# A nanobody against YtxJ

The target was the bacillithiol system redox-active protein YtxJ from Bacteroidota, possibly a single domain of it.

Target sequence: MDFFDFSPSISLEDIEKRSEKRRQIILKHSTRCIISSMALRNLTQCDAEADCWVLDLLNHRELSNEISVRYQITHQSPQIILLHHGEVQLSASHEQITCELLTKDYGQ

Starting nanobody, numbered sequentially rather than by an antibody scheme: QVQLQESGGGLVQAGGSLRLSCAVSGITVSRYVMYWYRQAPGKQRELVAIILGESRTLYADSAKGRFTISRDNTKNTVYLQMDNLKPEDTAVYYCNAVRGRGDYWGQGTQVTVSS

Structure prediction before any mutation:
Amino acid sequence: MDFFDFSPSISLEDIEKRSEKRRQIILKHSTRCIISSMALRNLTQCDAEADCWVLDLLNHRELSNEISVRYQITHQSPQIILLHHGEVQLSASHEQITCELLTKDYGQ
Amino acid sequence: QVQLQESGGGLVQAGGSLRLSCAVSGITVSRYVMYWYRQAPGKQRELVAIILGESRTLYADSAKGRFTISRDNTKNTVYLQMDNLKPEDTAVYYCNAVRGRGDYWGQGTQVTVSS
């Protein structure tokens, strides 16, 4: 799994377009939360074919709000949102952020 | 063969500074998520700092504002700049590289902060 900085230079539309070829994960993360650090470690150890966009909640609250409105997903921290073929496939929060979740087959 | 070797630890007075280095061979650090952990005597190992992607850095509360993680891809080396050191920072500091099943640790370097 490859990791990227999610900043305003990348739009949600760009991530959706990328998701046509390769799964895209948005990770909402706070450096003040041990659970966020455990979630990040779970993802870094995951041998999944995906790109993970790490959003720092301390510096990008407006982008976090935009994500919640656009996808109709209540904000949580930490939280992942998986995009594939331009659509949300799953979201998970806190201890539910596991590698097993990302390696399950949710359809073809 | 993958090797991570920490250096730059030592004895320093409170308020002082140290720069730790983690020299890496056998992997390319820019492809890995790089961690600094520390373990004080009688305590569990704890996260200090993370560097991932191009330049995204993350810090534990105990390190924020005092420590800076950085990476030099041309030297395949990760650094931890530690400023305003406190006796509570006394620990063995470990470098860790993670990507999927790749999970590599250094042997650690001792940092001792005297009051």
């Amino acid at each position: 799994m490859d990791f990227f900085d999610f900043s305003p230079s990348i739009s949600l539309e760009d991530i959706e377009k990328r998701s046509e070829k390769r799964r895209q994960i948005i990770l909402k993360h706070s450096t003040r939360c041990i659970i966020s650090s455990m979630a990040l470690r779970n993802l870094t150890q995951c041998d999944a074919e995906a790109d993970c966009w790490v959003l720092d909640l301390l510096n990008h609250r407006e982008l976090s709000n935009e994500i919640s409105v656009r996808y109709q997903i209540t904000h949580q921290s930490p939280q992942i949102i998986l995009l594939h073929h331009g659509e949300v496939q799953l979201s998970a929060s806190h201890e539910q952020i596991t590698c097993e979740l990302l390696t399950k087959d949710y359809g073809q | 063969q993958v090797q991570l070797q920490e250096s730059g630890g030592g004895l320093v007075q409170a308020g002082g500074s140290l720069r730790l280095s983690c020299a890496v061979s056998g992997i390319t650090v820019s492809r890995y998520v790089m961690y600094w952990y520390r373990q004080a005597p009688g305590k569990q190992r704890e996260l200090v700092a993370i560097i991932l992607g191009e330049s995204r850095t993350l810090y534990a509360d105990s390190a924020k504002g005092r420590f800076t993680i950085s990476r030099d891809n041309t030297k395949n080396t990760v650094y931890l700049q530690m400023d305003n050191l406190k006796p509570e920072d006394t620990a063995v500091y470990y470098c860790n590289a993670v990507r999927g099943r790749g999970d590599y640790w250094g042997q650690g370097t001792q940092v001792t902060v005297s009051s």

All structures and effects described here were predicted by computation, and none was measured in an experiment.

## CDR2 and CDR3 at the target's strands and helix

The first design combined I50K and L58F in the binder's CDR2. I50 had only grazed the target's L40, while L58 rested against its H29 and T31. The pair was predicted to impair binding severely relative to the starting nanobody, which remained the incumbent. No reliable pose emerged. A lysine beside the hydrophobic L40 may have been costly, but the replacements could not be judged separately.

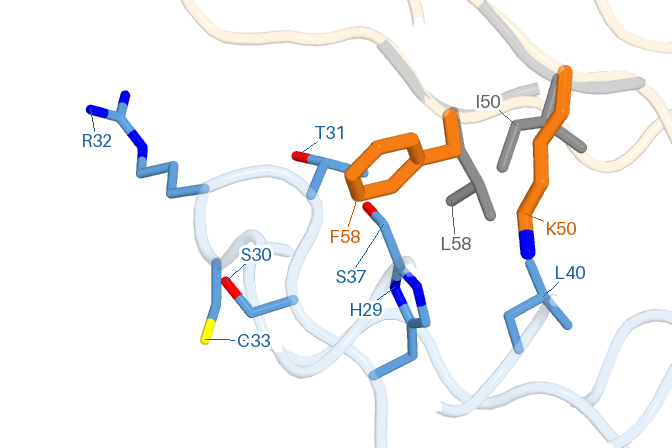
I50K and L58F laid onto the earlier pose near target H29, T31 and L40, with old side chains gray, new ones orange and target residues blue. In every panel, a dashed line is a polar contact in that particular model; a bond that most other predictions lack is treated as absent in the text.

In CDR3, R99A and G100D replaced an arginine that formed a salt bridge with the target's D2 and a glycine hydrogen-bonded, backbone to backbone, with its T44. The predicted effect was strongly negative, and the binding mode became uncertain. Alanine cannot keep the charge pair, and aspartate may have crowded the close backbone approach.

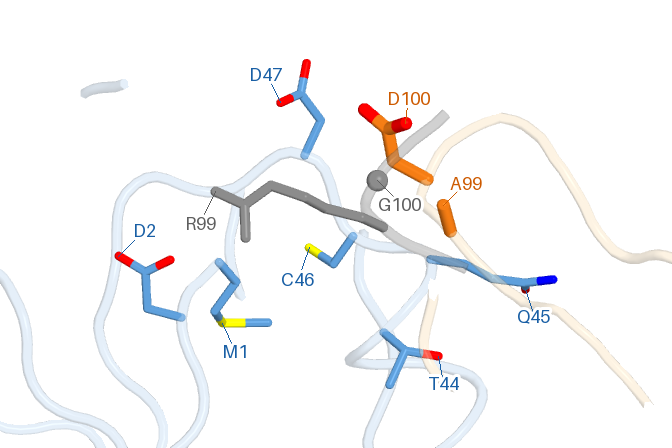
R99A and G100D with target D2, T44 and D47.

N96Y changed a CDR3 asparagine that hydrogen-bonded to R41 on the target's helix. This design was expected to be a much weaker binder and could not be placed with confidence. The tyrosine ring was probably too bulky for a site that had held a short polar side chain.

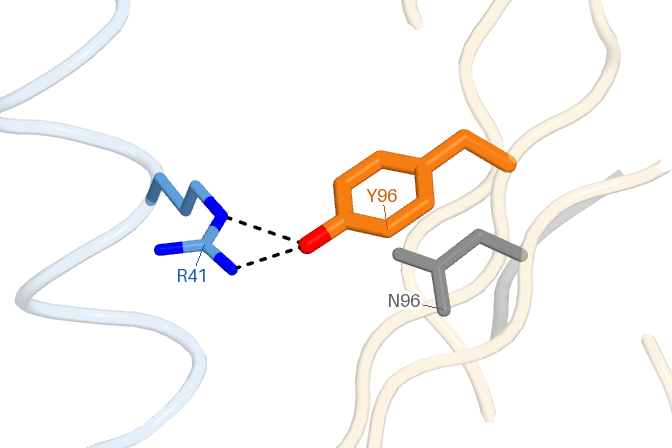
N96Y beside target R41.

Next, L58F was paired with G100S, altering the leucine against the target's H29 and T31 and the glycine bonded to its T44. Binding was again predicted to be greatly impaired, with no dependable pose. Each replacement shared a position with an earlier setback, so the cause remained open.

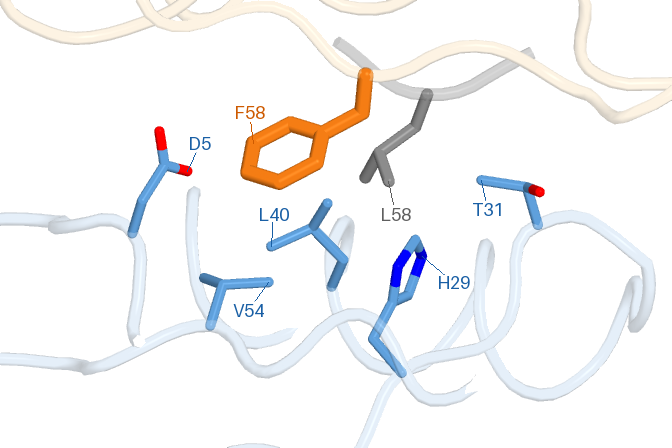
L58F near target H29, T31, L40 and V54.

R56L replaced a CDR2 arginine that packed against the target's D5 and D56, formed salt bridges with both, and made a backbone hydrogen bond to D5. It was predicted to improve binding and became the incumbent. The leucine lay against the target's D5 and V54. Nearby, binder E54 gained a backbone hydrogen bond to D5, and binder L52 traded the target's F3 for L40. Exposed salt bridges often contribute little because water competes for the charges, so hydrophobic packing and a resettled loop may have been worth more.

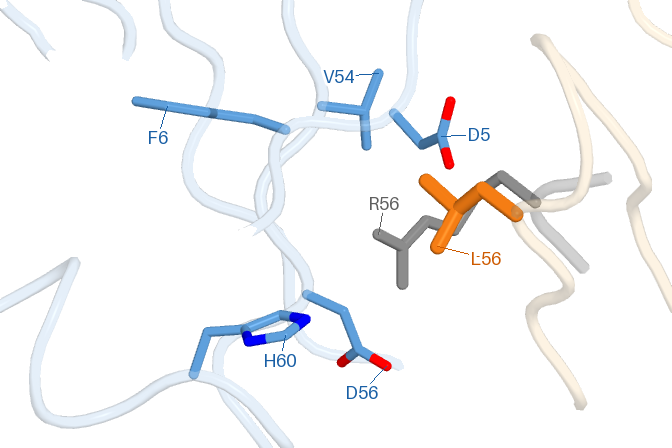
R56L among target D5, V54 and D56.

L52F enlarged the CDR2 leucine now resting on the target's L40 and V54. The predicted effect was about neutral, and the incumbent stayed. Phenylalanine kept both partners and reached the target's F3. Binder R31, I50 and L58 picked up the target's D2, L40 and S37, respectively, but L58 left the target's D56 and binder D103 lost its hydrogen bond to Q45. Gains and losses apparently cancelled.

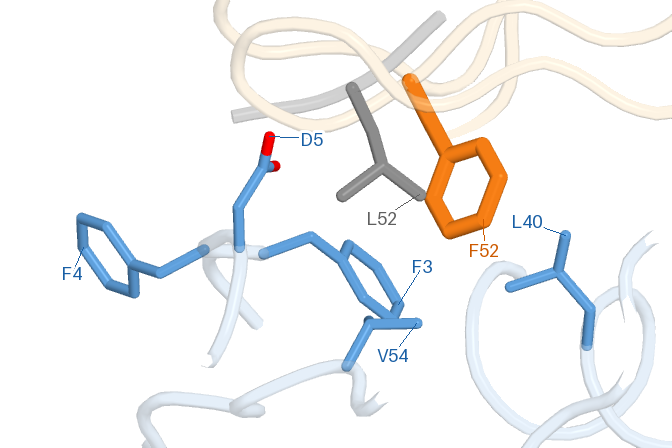
L52F with target F3, L40 and V54.

G100F changed only the glycine whose backbone bonded to the target's T44. The design was expected to bind far more weakly and yielded no trustworthy pose. Glycine lets a backbone approach closely and adopt angles that other residues resist. A need for either property could also explain the losses with G100D and G100S.

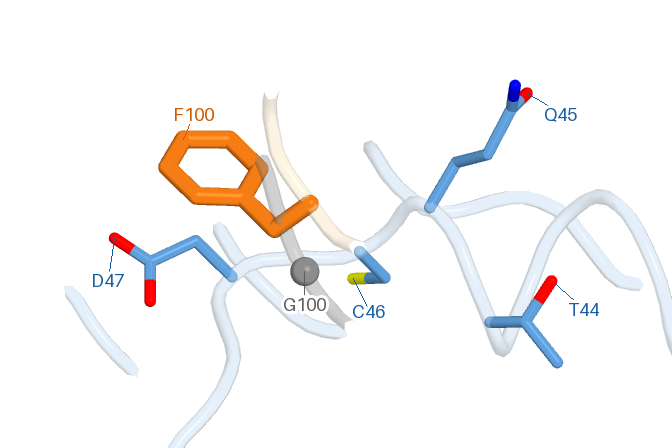
G100F near target T44, Q45 and D47.

S55K and L58F were then made together in CDR2. In the incumbent, S55 had little contact with the target's D5, and L58 lay on its T31 and D56. The predicted effect was positive, and both replacements were carried forward. K55 made a backbone hydrogen bond to D5, while F58 spread across the target's H29, T31, L40, V54 and D56. The ring plausibly filled this surface better, and lysine suited the acidic surroundings, though neither was tested alone. The earlier losses with L58F may therefore have come from its companion replacements, or from the background still containing R56.

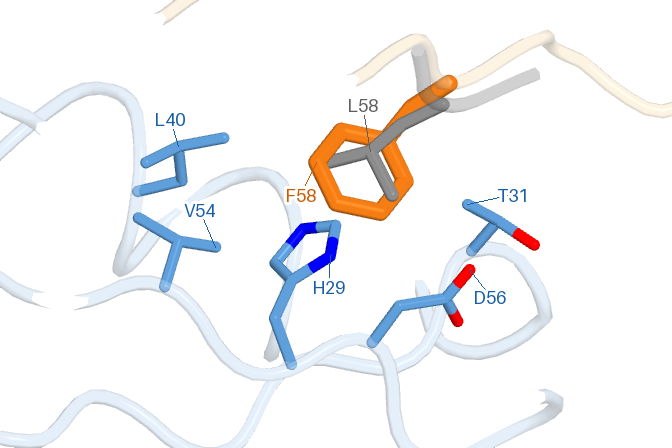
L58F against target H29, T31, L40, V54 and D56.

## CDR1 and CDR3 along the target's helix

Y35T in CDR1 was combined with V98I in CDR3. Y35 had packed against the target's R41 and hydrogen-bonded to T44, while V98 sat on T44 and Q45. Together they were predicted to impair binding severely, leaving no credible pose. Threonine may have left a gap where the ring had been, or isoleucine may have crowded the helix.

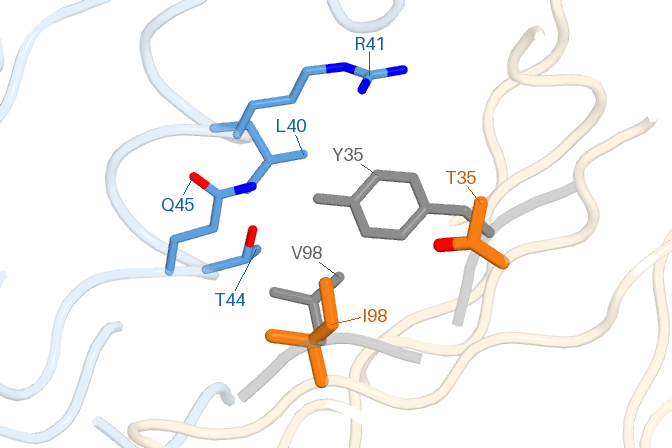
Y35T and V98I along target L40, R41, T44 and Q45.

D103L removed a CDR3 aspartate that formed a salt bridge with the target's R41 and a hydrogen bond with Q45. Binding was predicted to be essentially unchanged, so the incumbent was retained. The leucine scarcely reached either residue, and Y37 in the binder's framework also lost its hydrogen bond to R41. These polar contacts seemed dispensable, perhaps because they barely repaid the cost of displacing water.

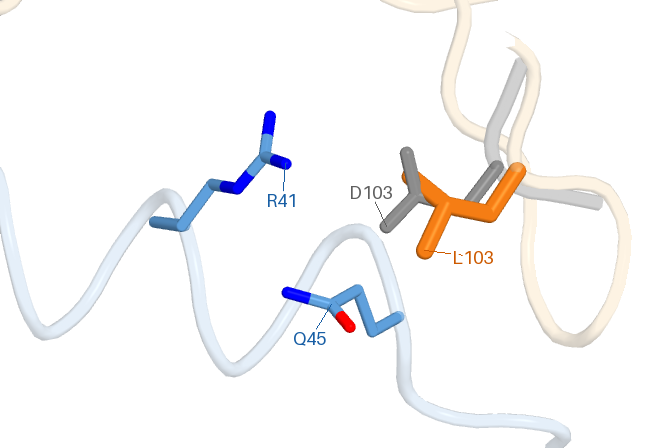
D103L beside target R41 and Q45.

R99K and G100Q revisited the binder's salt bridge to the target's D2 and its backbone bond to T44. A much weaker binder was expected, and no pose was convincing. Since lysine preserved the positive charge and G100F alone had been damaging, loss of the glycine was the likelier cause.

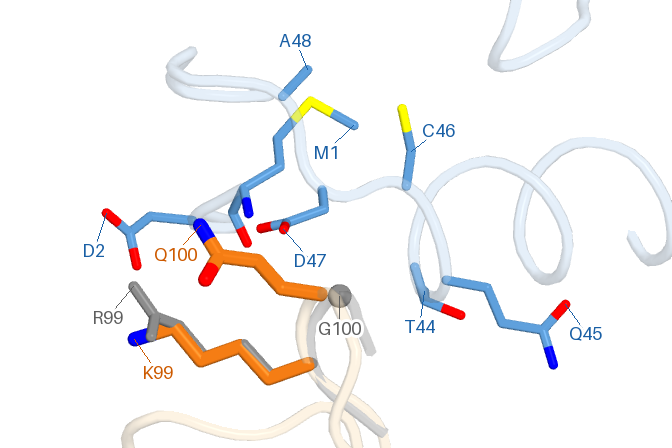
R99K and G100Q laid onto the earlier pose near target D2, T44 and D47.

Y35R and D103T replaced the tyrosine on the target's R41 and T44 and the aspartate on its R41 and Q45. The predicted effect was large and negative, without a reliable placement. Position 103 had tolerated leucine, so suspicion fell on the new arginine, which would have brought a like charge close to R41.

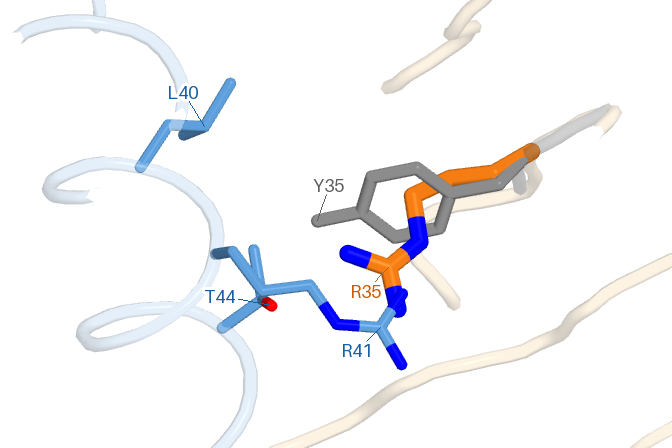
Y35R laid onto the earlier pose near target L40, R41 and T44.

V33N and Y35F both lay in CDR1, where V33 touched the target's F3 and T44, and Y35 engaged R41 and T44. The design was predicted to impair binding. Both new residues packed only against T44, so their contacts with F3 and R41 were gone, along with the tyrosine's hydrogen bond. CDR2 shifted too: L52 moved from the target's V54 to F3, L56 reached F4, and E54 and K55 lost their backbone bonds to D5. Either the polar asparagine or the missing hydroxyl could have unsettled the fit.

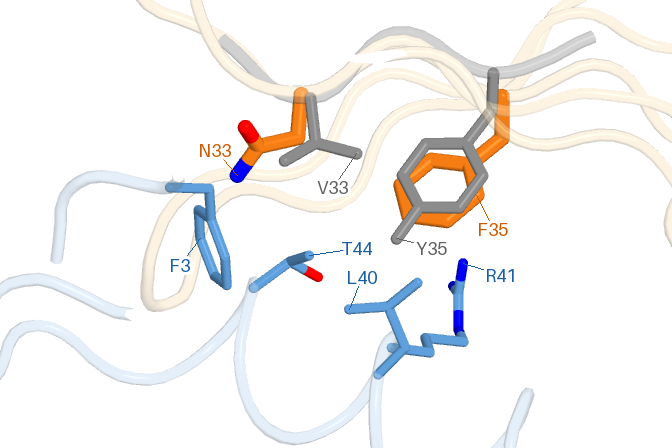
V33N and Y35F with target F3, R41 and T44.

## CDR2 around the target's D5

K55D and L56Q changed binder residues whose backbones bonded to the target's D5, with L56 also packing on D5 and V54. This design was expected to be a weaker binder. Q56 kept the packing and hydrogen-bonded to D5 and the backbone of V54, but D55 made no lasting contact. Binder E54 lost its bond to D5, and L52 left the target's L40. Repulsion between D55 and the target's D5 was a plausible cause, although glutamine's polarity may have contributed.

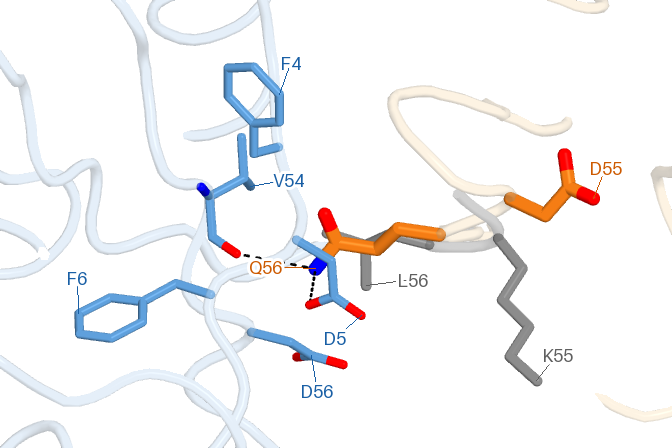
K55D and L56Q near target D5, V54 and D56.

L52R and K55L replaced the leucine on the target's L40 and V54 and the lysine whose backbone bonded to D5. The predicted effect was strongly negative, and the pose was left undetermined. Arginine probably suited that hydrophobic patch poorly, though K55L could have shared the blame.

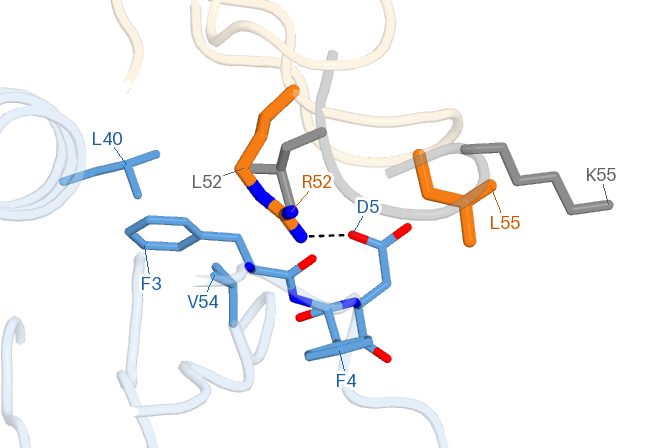
L52R and K55L with target D5, L40 and V54.

L52I exchanged the same leucine, on the target's L40 and V54, for its isomer. It was predicted to impair binding. Isoleucine kept both contacts and added the target's F3, yet binder E54, K55 and L56 all lost their backbone bonds to D5. Unlike leucine and phenylalanine, isoleucine branches right beside the backbone, which may have distorted the loop.

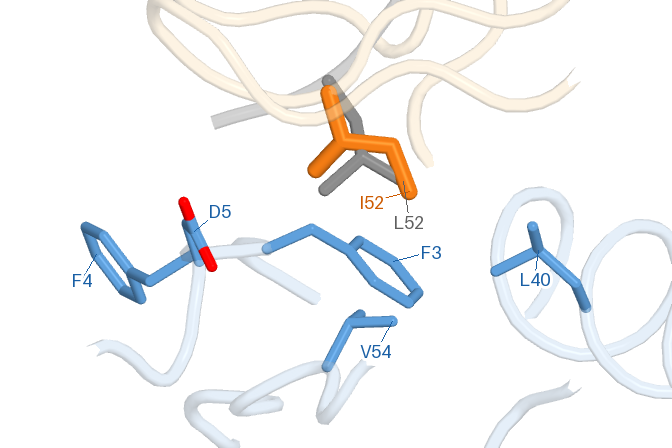
L52I among target F3, D5, L40 and V54.

## CDR3 at the target's R41

N96D was combined with D103L. N96 had hydrogen-bonded to the target's R41, while D103 paired with R41 and bonded to Q45. The design was expected to be a stronger binder and became the incumbent. D96 formed a salt bridge with R41 and L103 made little contact, while binder Y35 and Y37 lost their hydrogen bonds to T44 and R41, respectively. Because D103L alone had been neutral, N96D probably supplied the gain, adding charge without the bulk of tyrosine.

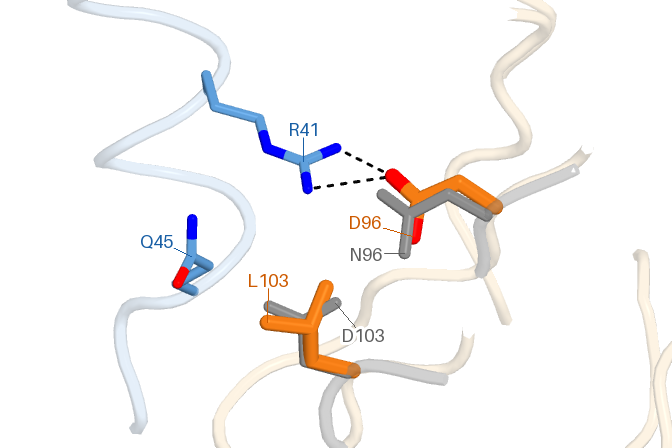
N96D and D103L with target R41 and Q45.

## The interface as a whole

The best design carried S55K, R56L, L58F, N96D and D103L. It was expected to be a much stronger binder than the start, although its modelled interface was only moderately confident.

Final sequence: QVQLQESGGGLVQAGGSLRLSCAVSGITVSRYVMYWYRQAPGKQRELVAIILGEKLTFYADSAKGRFTISRDNTKNTVYLQMDNLKPEDTAVYYCDAVRGRGLYWGQGTQVTVSS

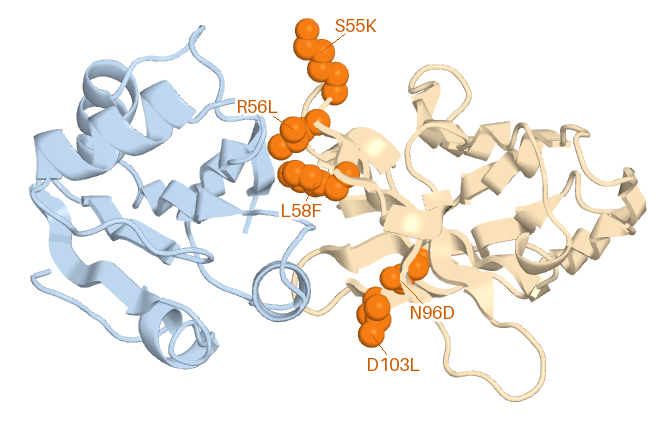
The final complex, with the target pale blue, the binder pale orange and side chains that differ from the start as orange spheres.

Around the target's L40 and V54, the predictions favored hydrophobic CDR2 side chains: leucine at 56, leucine or phenylalanine at 52, and phenylalanine at 58, which arrived together with K55. They also favored a loop whose backbone at 54 to 56 could bond to the target's D5.

Along the target's helix, they favored a small acidic residue at binder position 96 facing R41, and glycine at 100 against T44, while 103 could do without its charge. Binder V33, Y35, V98 and R99 appeared worth keeping, though they were changed only in pairs. R101 also formed a salt bridge with the target's D47 in the final model, but was never varied.

The clearest things to avoid were a bulky ring at 96, any replacement of G100, and isoleucine at 52. On the less certain evidence of paired replacements, the predictions also disfavored positive charge at binder positions 35, 50 and 52, and negative charge at 55.